The target was the FAD-binding FR-type domain of the electron transfer subunit of dihydroorotate dehydrogenase B (NAD(+)) from Clostridium perfringens.

Target sequence: MEYFKGKVKENIELVEGIYSLVVEHEAKINAGQFYMIKTPNTFLGRPISVCEVNGNDVRFVYATVGAGTNEMKKMISGDEIEIIGPLGNGFDI

Starting minibinder sequence: MSPRIRRVLAGLDREYEADVRGMHILARIAGISPERLRRALEEYRRLNEADLREVAARLEAEE

Computed backbone of the complex, before any changes:
Amino acid sequence: MEYFKGKVKENIELVEGIYSLVVEHEAKINAGQFYMIKTPNTFLGRPISVCEVNGNDVRFVYATVGAGTNEMKKMISGDEIEIIGPLGNGFDI
Amino acid sequence: MSPRIRRVLAGLDREYEADVRGMHILARIAGISPERLRRALEEYRRLNEADLREVAARLEAEE
């Protein structure tokens, strides 16, 4: 479980209720996995998935399913977020 | 536990359930395997339980 920061580059609706969040970061993030995203205005993180990775940019995809993910829609370019994960990348099994 | 804290924790549980539904949606969209989804859901459940305990403790200390 790793903790690092990222800076929002874009946050756009792809289709109704599904958003693309592009974040610039300095850590290694893996596509096809879930990460917790925490914004400054929320106490707990939200589990969302990585769609693709392009160098220092990562594209997350999230669904607006509750208050926390609806709060994520308010992020704009330049906002700082915390990234925590990956989820379920343990060595048992 | 105070009624305020109880309401906050209940709200966080509702958010947990919503986020679980979101993870299922995202797994289908992103083509995440059922096995990866299962592992992510299990770890998310454990983190959420720990987070709720921490939130409850912090809120009680503030009262």

All structures and outcomes described here were computed, not measured.

## Round 1

The binder received arginine in place of Glu15, a first-helix residue that formed a salt bridge with target Arg46 and hydrogen bonds to the target backbone at Ala67 and Gly68. According to the model, this mutation likely diminished binding. No reliable bound arrangement emerged, probably because arginine would repel target Arg46 and could not accept the backbone hydrogen bonds.

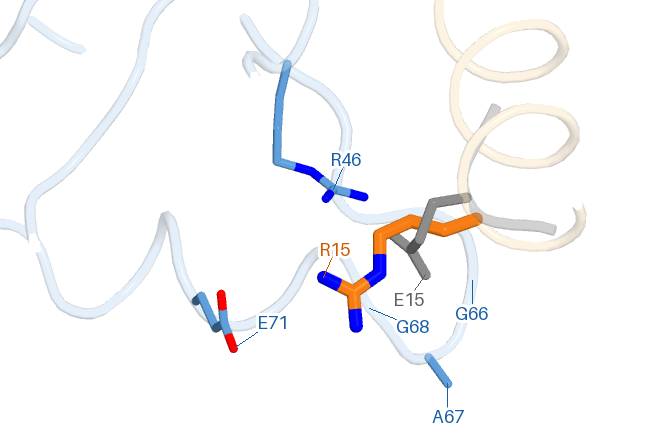
Arginine (orange) in place of binder Glu15 (gray), with target Arg46, Ala67 and Gly68 (blue). Dashes in these pictures mark polar contacts in a single prediction; the discussion ignores those that don't recur across predictions.

## Round 2

Aspartate was tried in place of Glu43, which lay on the binder's second helix, touched target Met1 and Leu87, and hydrogen-bonded to the Gly88 backbone. Compared with the starting design, the variant showed a predicted gain in affinity and became the current lead. Asp43 bonded to the target backbone at Gly88, Asn89 and Gly90, while binder Arg46 and Leu47 gained contacts with target Phe91. The shorter side chain apparently let the helix settle against this loop.

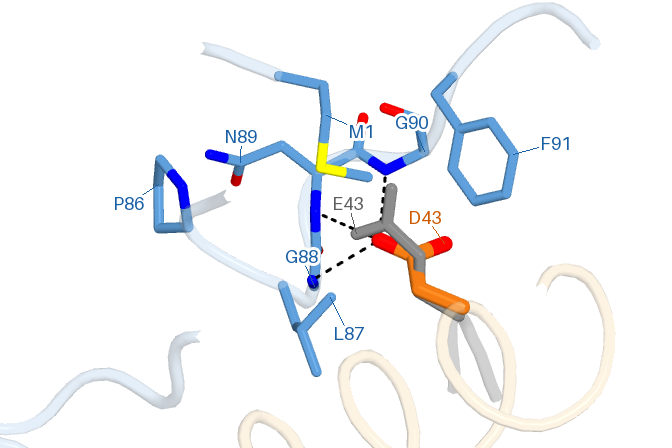
Aspartate in place of binder Glu43, with target Leu87 through Phe91.

## Round 3

Tyrosine went in place of binder Asp51, which rested on target Leu44. Following this mutation, the complex showed essentially unchanged predicted binding, and the current lead stayed. Tyr51 also reached target Phe43, but the added contact brought no clear benefit.

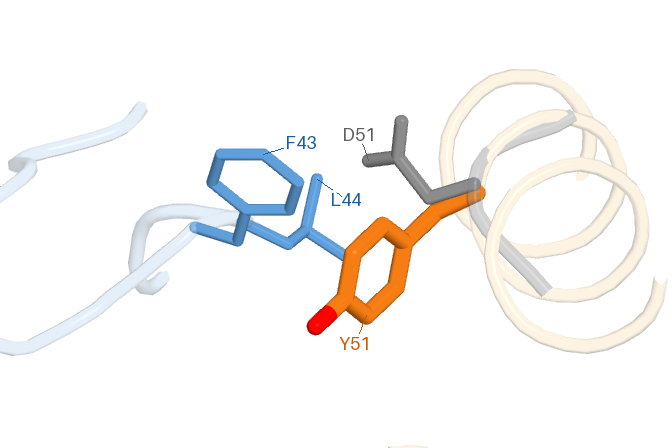
Tyrosine in place of binder Asp51, with target Phe43 and Leu44.

## Round 4

The binder took glycine in place of Ala40, phenylalanine in place of Leu47 and glutamate in place of Asp51. The old residues touched, respectively, target Phe34 and Leu87, Met36 and Phe91, and Leu44. The model indicated greatly diminished binding, and the set was dropped. Gly40 only grazed the target, whereas Phe47 added target Met1 and Ile84, and Glu51 kept its partner. Glycine may have cost packing and helix stability, although its effect was not isolated.

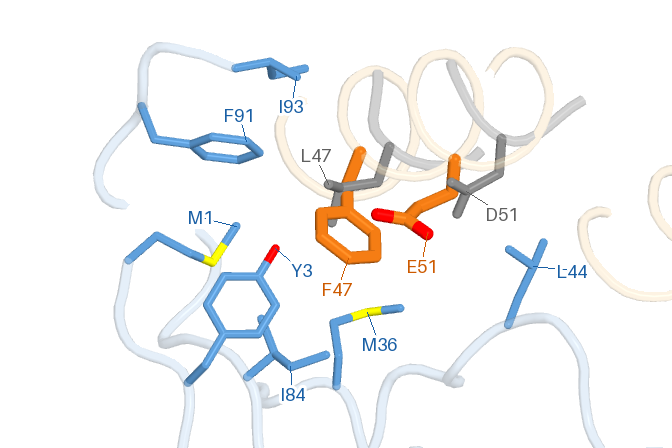
Phenylalanine and glutamate in place of binder Leu47 and Asp51, with target Met36, Leu44 and Phe91.

## Round 5

This round put glycine in place of binder Arg39, tyrosine in place of Leu47 and proline in place of Asp51. Arg39 had bonded to the target's Gly88 backbone, Leu47 had touched target Met36 and Phe91, and Asp51 target Leu44. Relative to the current lead, the variant showed a large predicted loss of affinity. It could not be placed reliably, perhaps because glycine and proline destabilized the second helix.

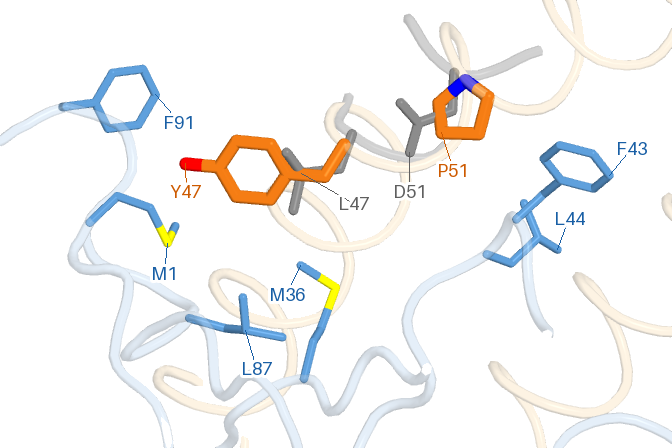
Tyrosine and proline in place of binder Leu47 and Asp51, with target Met36, Leu44 and Phe91.

## Round 6

The binder received methionine in place of Arg36, serine in place of Ala40 and leucine in place of Ala50. Arg36 had bonded to the target's Gly32 backbone, Ala40 had touched target Phe34 and Leu87, and Ala50 had lacked a steady partner. Following these mutations, predicted binding improved, and all three were carried forward. Met36 lay against target Gln33, Ser40 preserved alanine's contacts, and Leu50 brushed target Phe91 and Ile93. Binder Val8 and Leu12 also reached target Phe43. Broader nonpolar contact may have helped, but no single mutation could be credited.

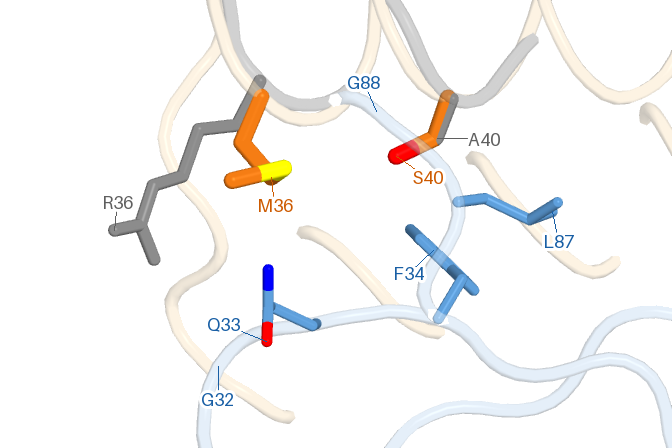
Methionine and serine in place of binder Arg36 and Ala40, with target Gln33, Phe34 and Leu87.

## Round 7

Tyrosine went in place of both binder Val8 and Ser40, with threonine in place of Asp43. Val8 had touched target Phe43, Ser40 target Phe34 and Leu87, and Asp43 the target backbone from Gly88 to Gly90. By the model's account, binding likely fell sharply, and no dependable complex emerged. Tyrosine may have been too bulky at position 40, and threonine lacked the carboxylate that had held the loop.

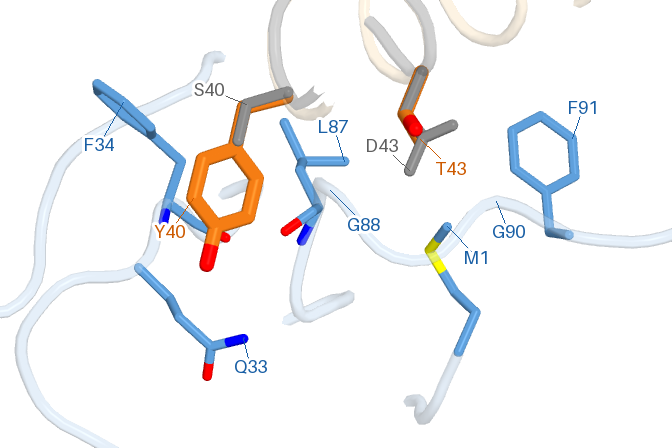
Tyrosine and threonine in place of binder Ser40 and Asp43, overlaid on the earlier design's pose, with target Phe34, Leu87 and Gly88.

## Round 8

The binder took methionine in place of both Ile25 and Ile32, and glutamate in place of Ala27. Ile25 and Ala27 had only skimmed the target, while Ile32, between the helices, touched target Gly32 and Phe34. Against the current lead, which was retained, predicted affinity was about the same. Met25 met target Ala63, Met32 added target Gln33, and Glu27 made no lasting contact, suggesting tolerant positions.

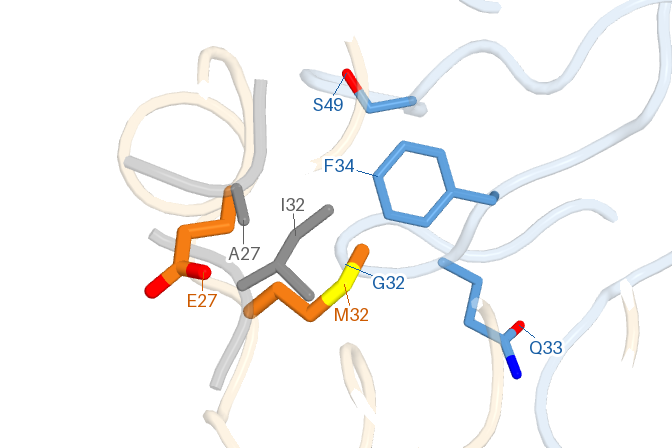
Glutamate and methionine in place of binder Ala27 and Ile32, with target Gly32, Gln33 and Phe34.

## Round 9

This variant carried glutamate in place of Asp19, lysine in place of Leu26 and leucine in place of Arg39. Asp19 had formed a salt bridge with target Arg46, Leu26 had nestled against target Phe34, Ser49, Val61 and Tyr62, and Arg39 had bonded to target Gly88. After these mutations, predicted binding was severely impaired, with no trustworthy placement. A charge in the largely nonpolar site around position 26 was a plausible cause, as was disruption of either polar contact.

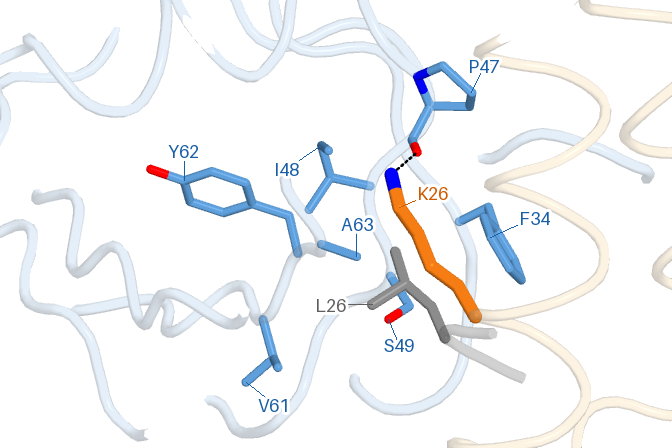
Lysine in place of binder Leu26, with target Phe34, Ser49, Val61 and Tyr62.

## Round 10

The binder received glutamine in place of Glu15, histidine in place of Leu26 and lysine in place of Arg39, whose respective target partners included Arg46, Phe34 and Gly88. The model suggested that this combination diminished binding. Gln15 hydrogen-bonded to target Arg46 but lost the salt bridge and backbone bonds, and Lys39 lost its backbone bond too. These losses probably outweighed a new bond from His26 to the target's Ala63 backbone.

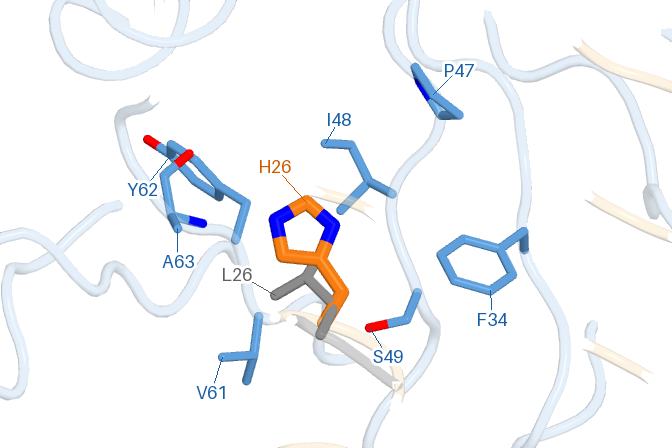
Histidine in place of binder Leu26, with target Phe34, Tyr62 and Ala63.

## Round 11

Aspartate went in place of binder Glu15, alanine in place of Leu26 and serine in place of Ile32. The first had paired with target Arg46, and the others had both touched target Phe34. Compared with the current lead, the variant showed no clear change in predicted affinity and was not kept. Asp15 preserved the salt bridge and backbone bonds, Ala26 made only glancing contact, and Ser32 bonded to the target's Gly32 backbone. New packing by binder Ile25, Ala27 and Ile29 may have offset the missing leucine.

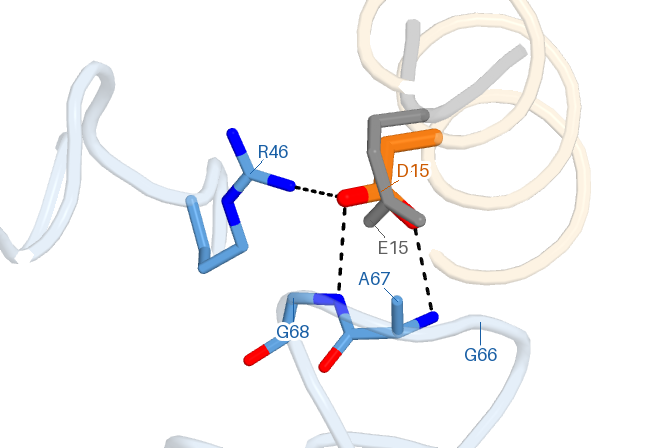
Aspartate in place of binder Glu15, with target Arg46, Ala67 and Gly68.

## Round 12

Aspartate was tried in place of the binder's own Arg46, which lay against target Phe91 and bonded to its backbone. Following this mutation, the complex showed impaired predicted binding. Asp46 still touched that residue, but the hydrogen bond was gone, plausibly because a carboxylate could not donate it. Binder Val8, Leu12 and Val55 also lost contact with target Phe43.

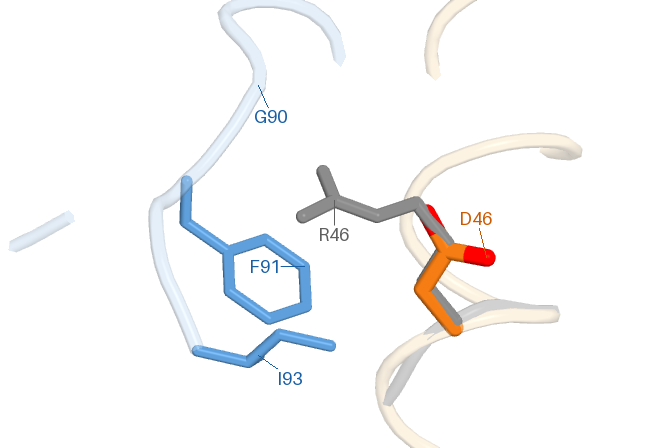
Aspartate in place of binder Arg46, with target Gly90, Phe91 and Ile93.

## Round 13

The binder took tyrosine in place of Leu47 and isoleucine in place of both Asp51 and Val55. Leu47 had touched target Met1 and Phe91, Asp51 target Leu44, and Val55 target Phe43. According to the model, binding likely weakened. The isoleucines kept those partners, and Tyr47 bonded to the target's Gly45 backbone. However, binder Arg46 lost its bond to target Phe91, which may explain the decline.

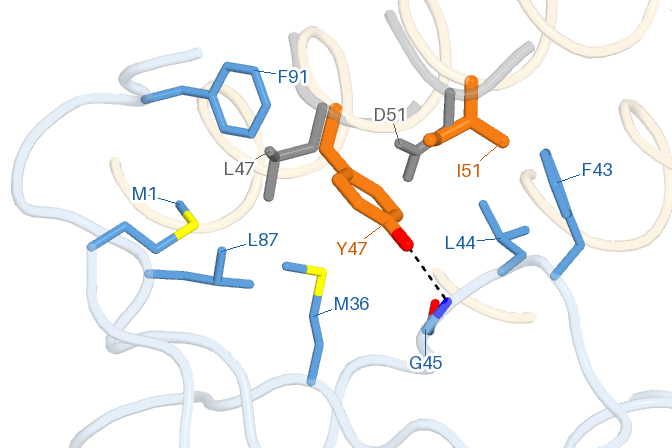
Tyrosine and isoleucine in place of binder Leu47 and Asp51, with target Leu44, Gly45 and Phe91.

## Round 14

This variant had glycine in place of Asp19, lysine in place of Ile29 and glutamate in place of Asp43. The old residues engaged target Arg46, Ile18 and the Gly88 loop, respectively. Relative to the current lead, it showed a large loss of predicted affinity and had no convincing bound position. Removing a salt bridge, charging a nonpolar contact and lengthening the loop-binding side chain could each have contributed.

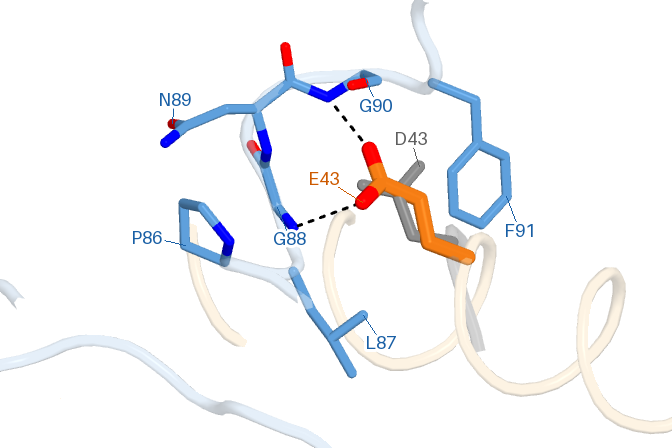
Glutamate in place of binder Asp43, with target Pro86 through Phe91.

## Round 15

Methionine went in place of binder Arg46, which touched and hydrogen-bonded to target Phe91. With this mutation, the modelled complex showed impaired binding. Met46 kept the packing without the bond, and contacts with target Phe43 shifted. Together with round 12, this suggested that packing alone could not replace arginine's hydrogen bond.

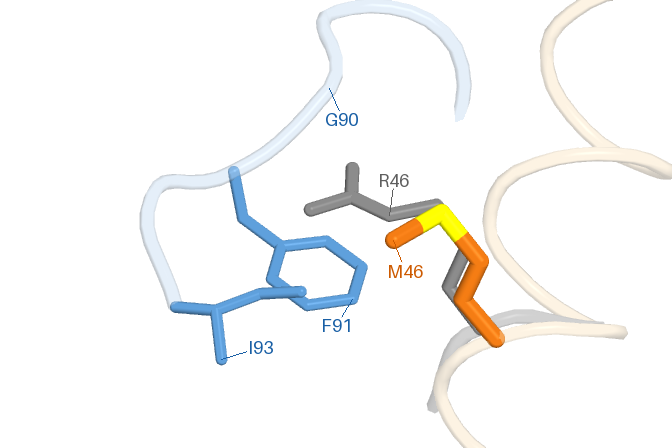
Methionine in place of binder Arg46, with target Gly90, Phe91 and Ile93.

## Round 16

The binder received glycine in place of Leu26, phenylalanine in place of Tyr44 and histidine in place of Asp51. Leu26 had touched target Phe34, Ser49, Val61 and Tyr62, Tyr44 target Met36 and Pro47, and Asp51 target Leu44. The model indicated that the set likely enhanced binding, and it became the current lead. The Gly26 backbone hydrogen-bonded to target Ser49, while binder Ile25 and Ile29 gained target Ala63 and Val61, as though the first helix had moved closer. Phe44 kept tyrosine's contacts, and His51 added target Phe43. Their individual contributions remained unresolved.

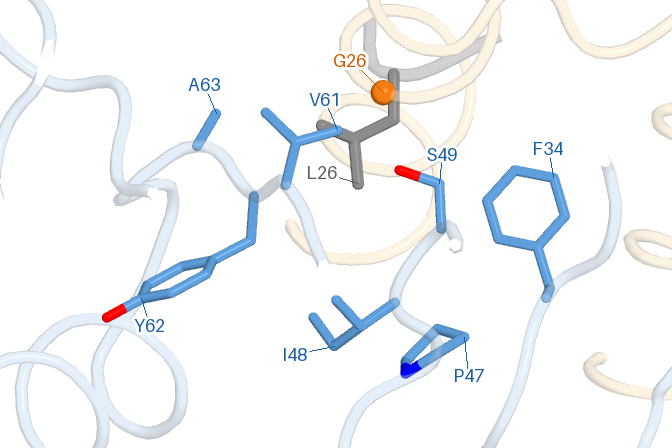
Glycine in place of binder Leu26, with target Phe34, Ser49, Val61 and Ala63.

## Round 17

Glutamate alone was put in place of binder Asp43, which bonded to the target backbone from Gly88 to Gly90. Compared with the current lead, the variant showed a predicted loss of affinity. Of those bonds, only the one to Gly88 survived, and binder Arg46 and Leu47 lost interactions with target Phe91. This mirrored round 2 and again pointed to side-chain length.

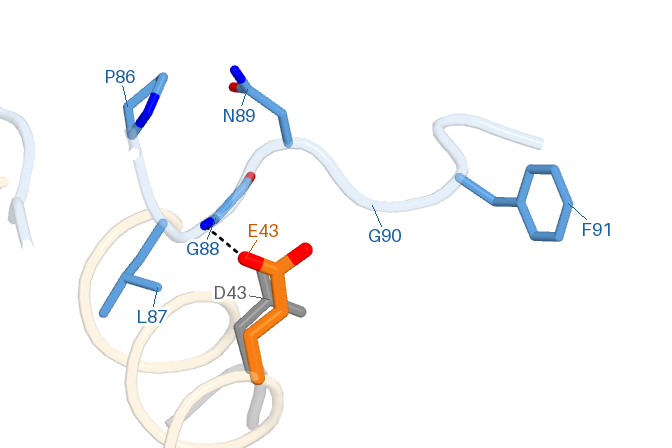
Glutamate in place of binder Asp43, with target Gly88, Asn89, Gly90 and Phe91.

## Round 18

The binder took arginine in place of Ile25, glutamate in place of Asp43 and tyrosine in place of Phe44. The old residues contacted, in order, target Ala63, the Gly88 loop, and Met36 with Pro47. Following these mutations, predicted binding was greatly impaired. Arg25 and Tyr44 retained those partners, but the bonds to target Asn89, Gly90 and Phe91 disappeared again. The contacts did not explain why the loss exceeded that with glutamate alone.

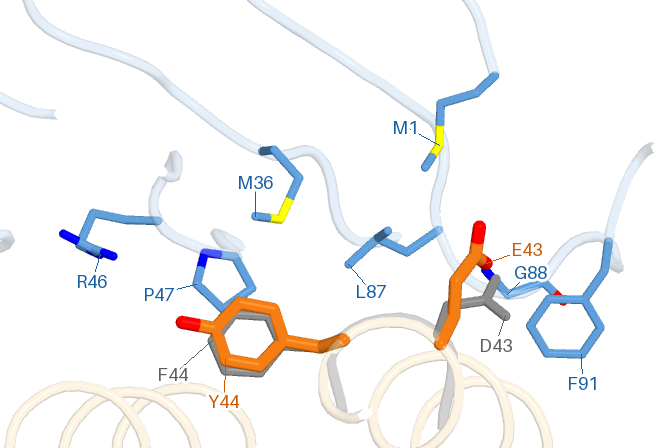
Glutamate and tyrosine in place of binder Asp43 and Phe44, with target Met36, Pro47, Leu87 and Gly88.

## What the predictions favored

The best design came from round 16 and was predicted to bind far better than the start. It carried Gly26, Met36, Ser40, Asp43, Phe44, Leu50 and His51.

Final sequence: MSPRIRRVLAGLDREYEADVRGMHIGARIAGISPEMLRRSLEDFRRLNELHLREVAARLEAEE

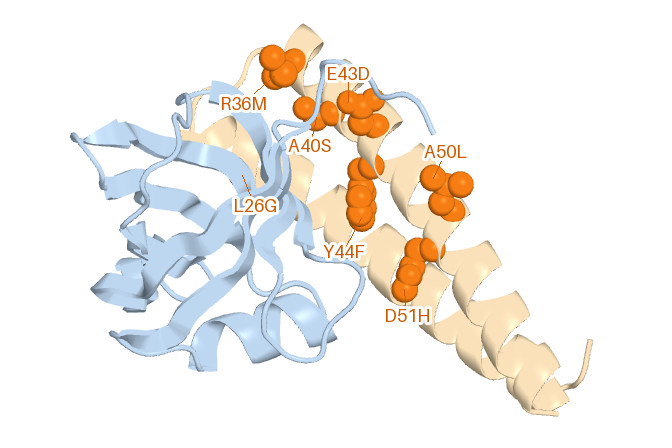
The final complex, with the target pale blue, the binder pale orange and side chains that differ from the start as orange spheres.

The predictions favored a polar anchor on each binder helix. On the first, acidic residues at 15 and 19 paired with target Arg46, and position 15 also held the target backbone at Ala67 and Gly68. On the second, the short carboxylate of Asp43 and the donors Arg39 and Arg46 bound the target backbone from Gly88 to Phe91. Single mutations supported the choices at 15, 43 and 46 most directly.

Around these anchors, the models favored nonpolar side chains: binder Met23, Ile32 and Leu37 on target Phe34, Ile29 on target Ile18 and Val61, and Phe44 and Leu47 on target Met36. Combined mutations suggested, less firmly, a very small residue at binder position 26 and serine or alanine at 40.

The predictions argued against a positive charge at binder position 15, glutamate at 43 and loss of the hydrogen-bond donor at 46. Lysine or histidine at 26, tyrosine at 40, aromatic residues at 47, and glycine or proline in the second helix also appeared best avoided, although each was tested only alongside other mutations.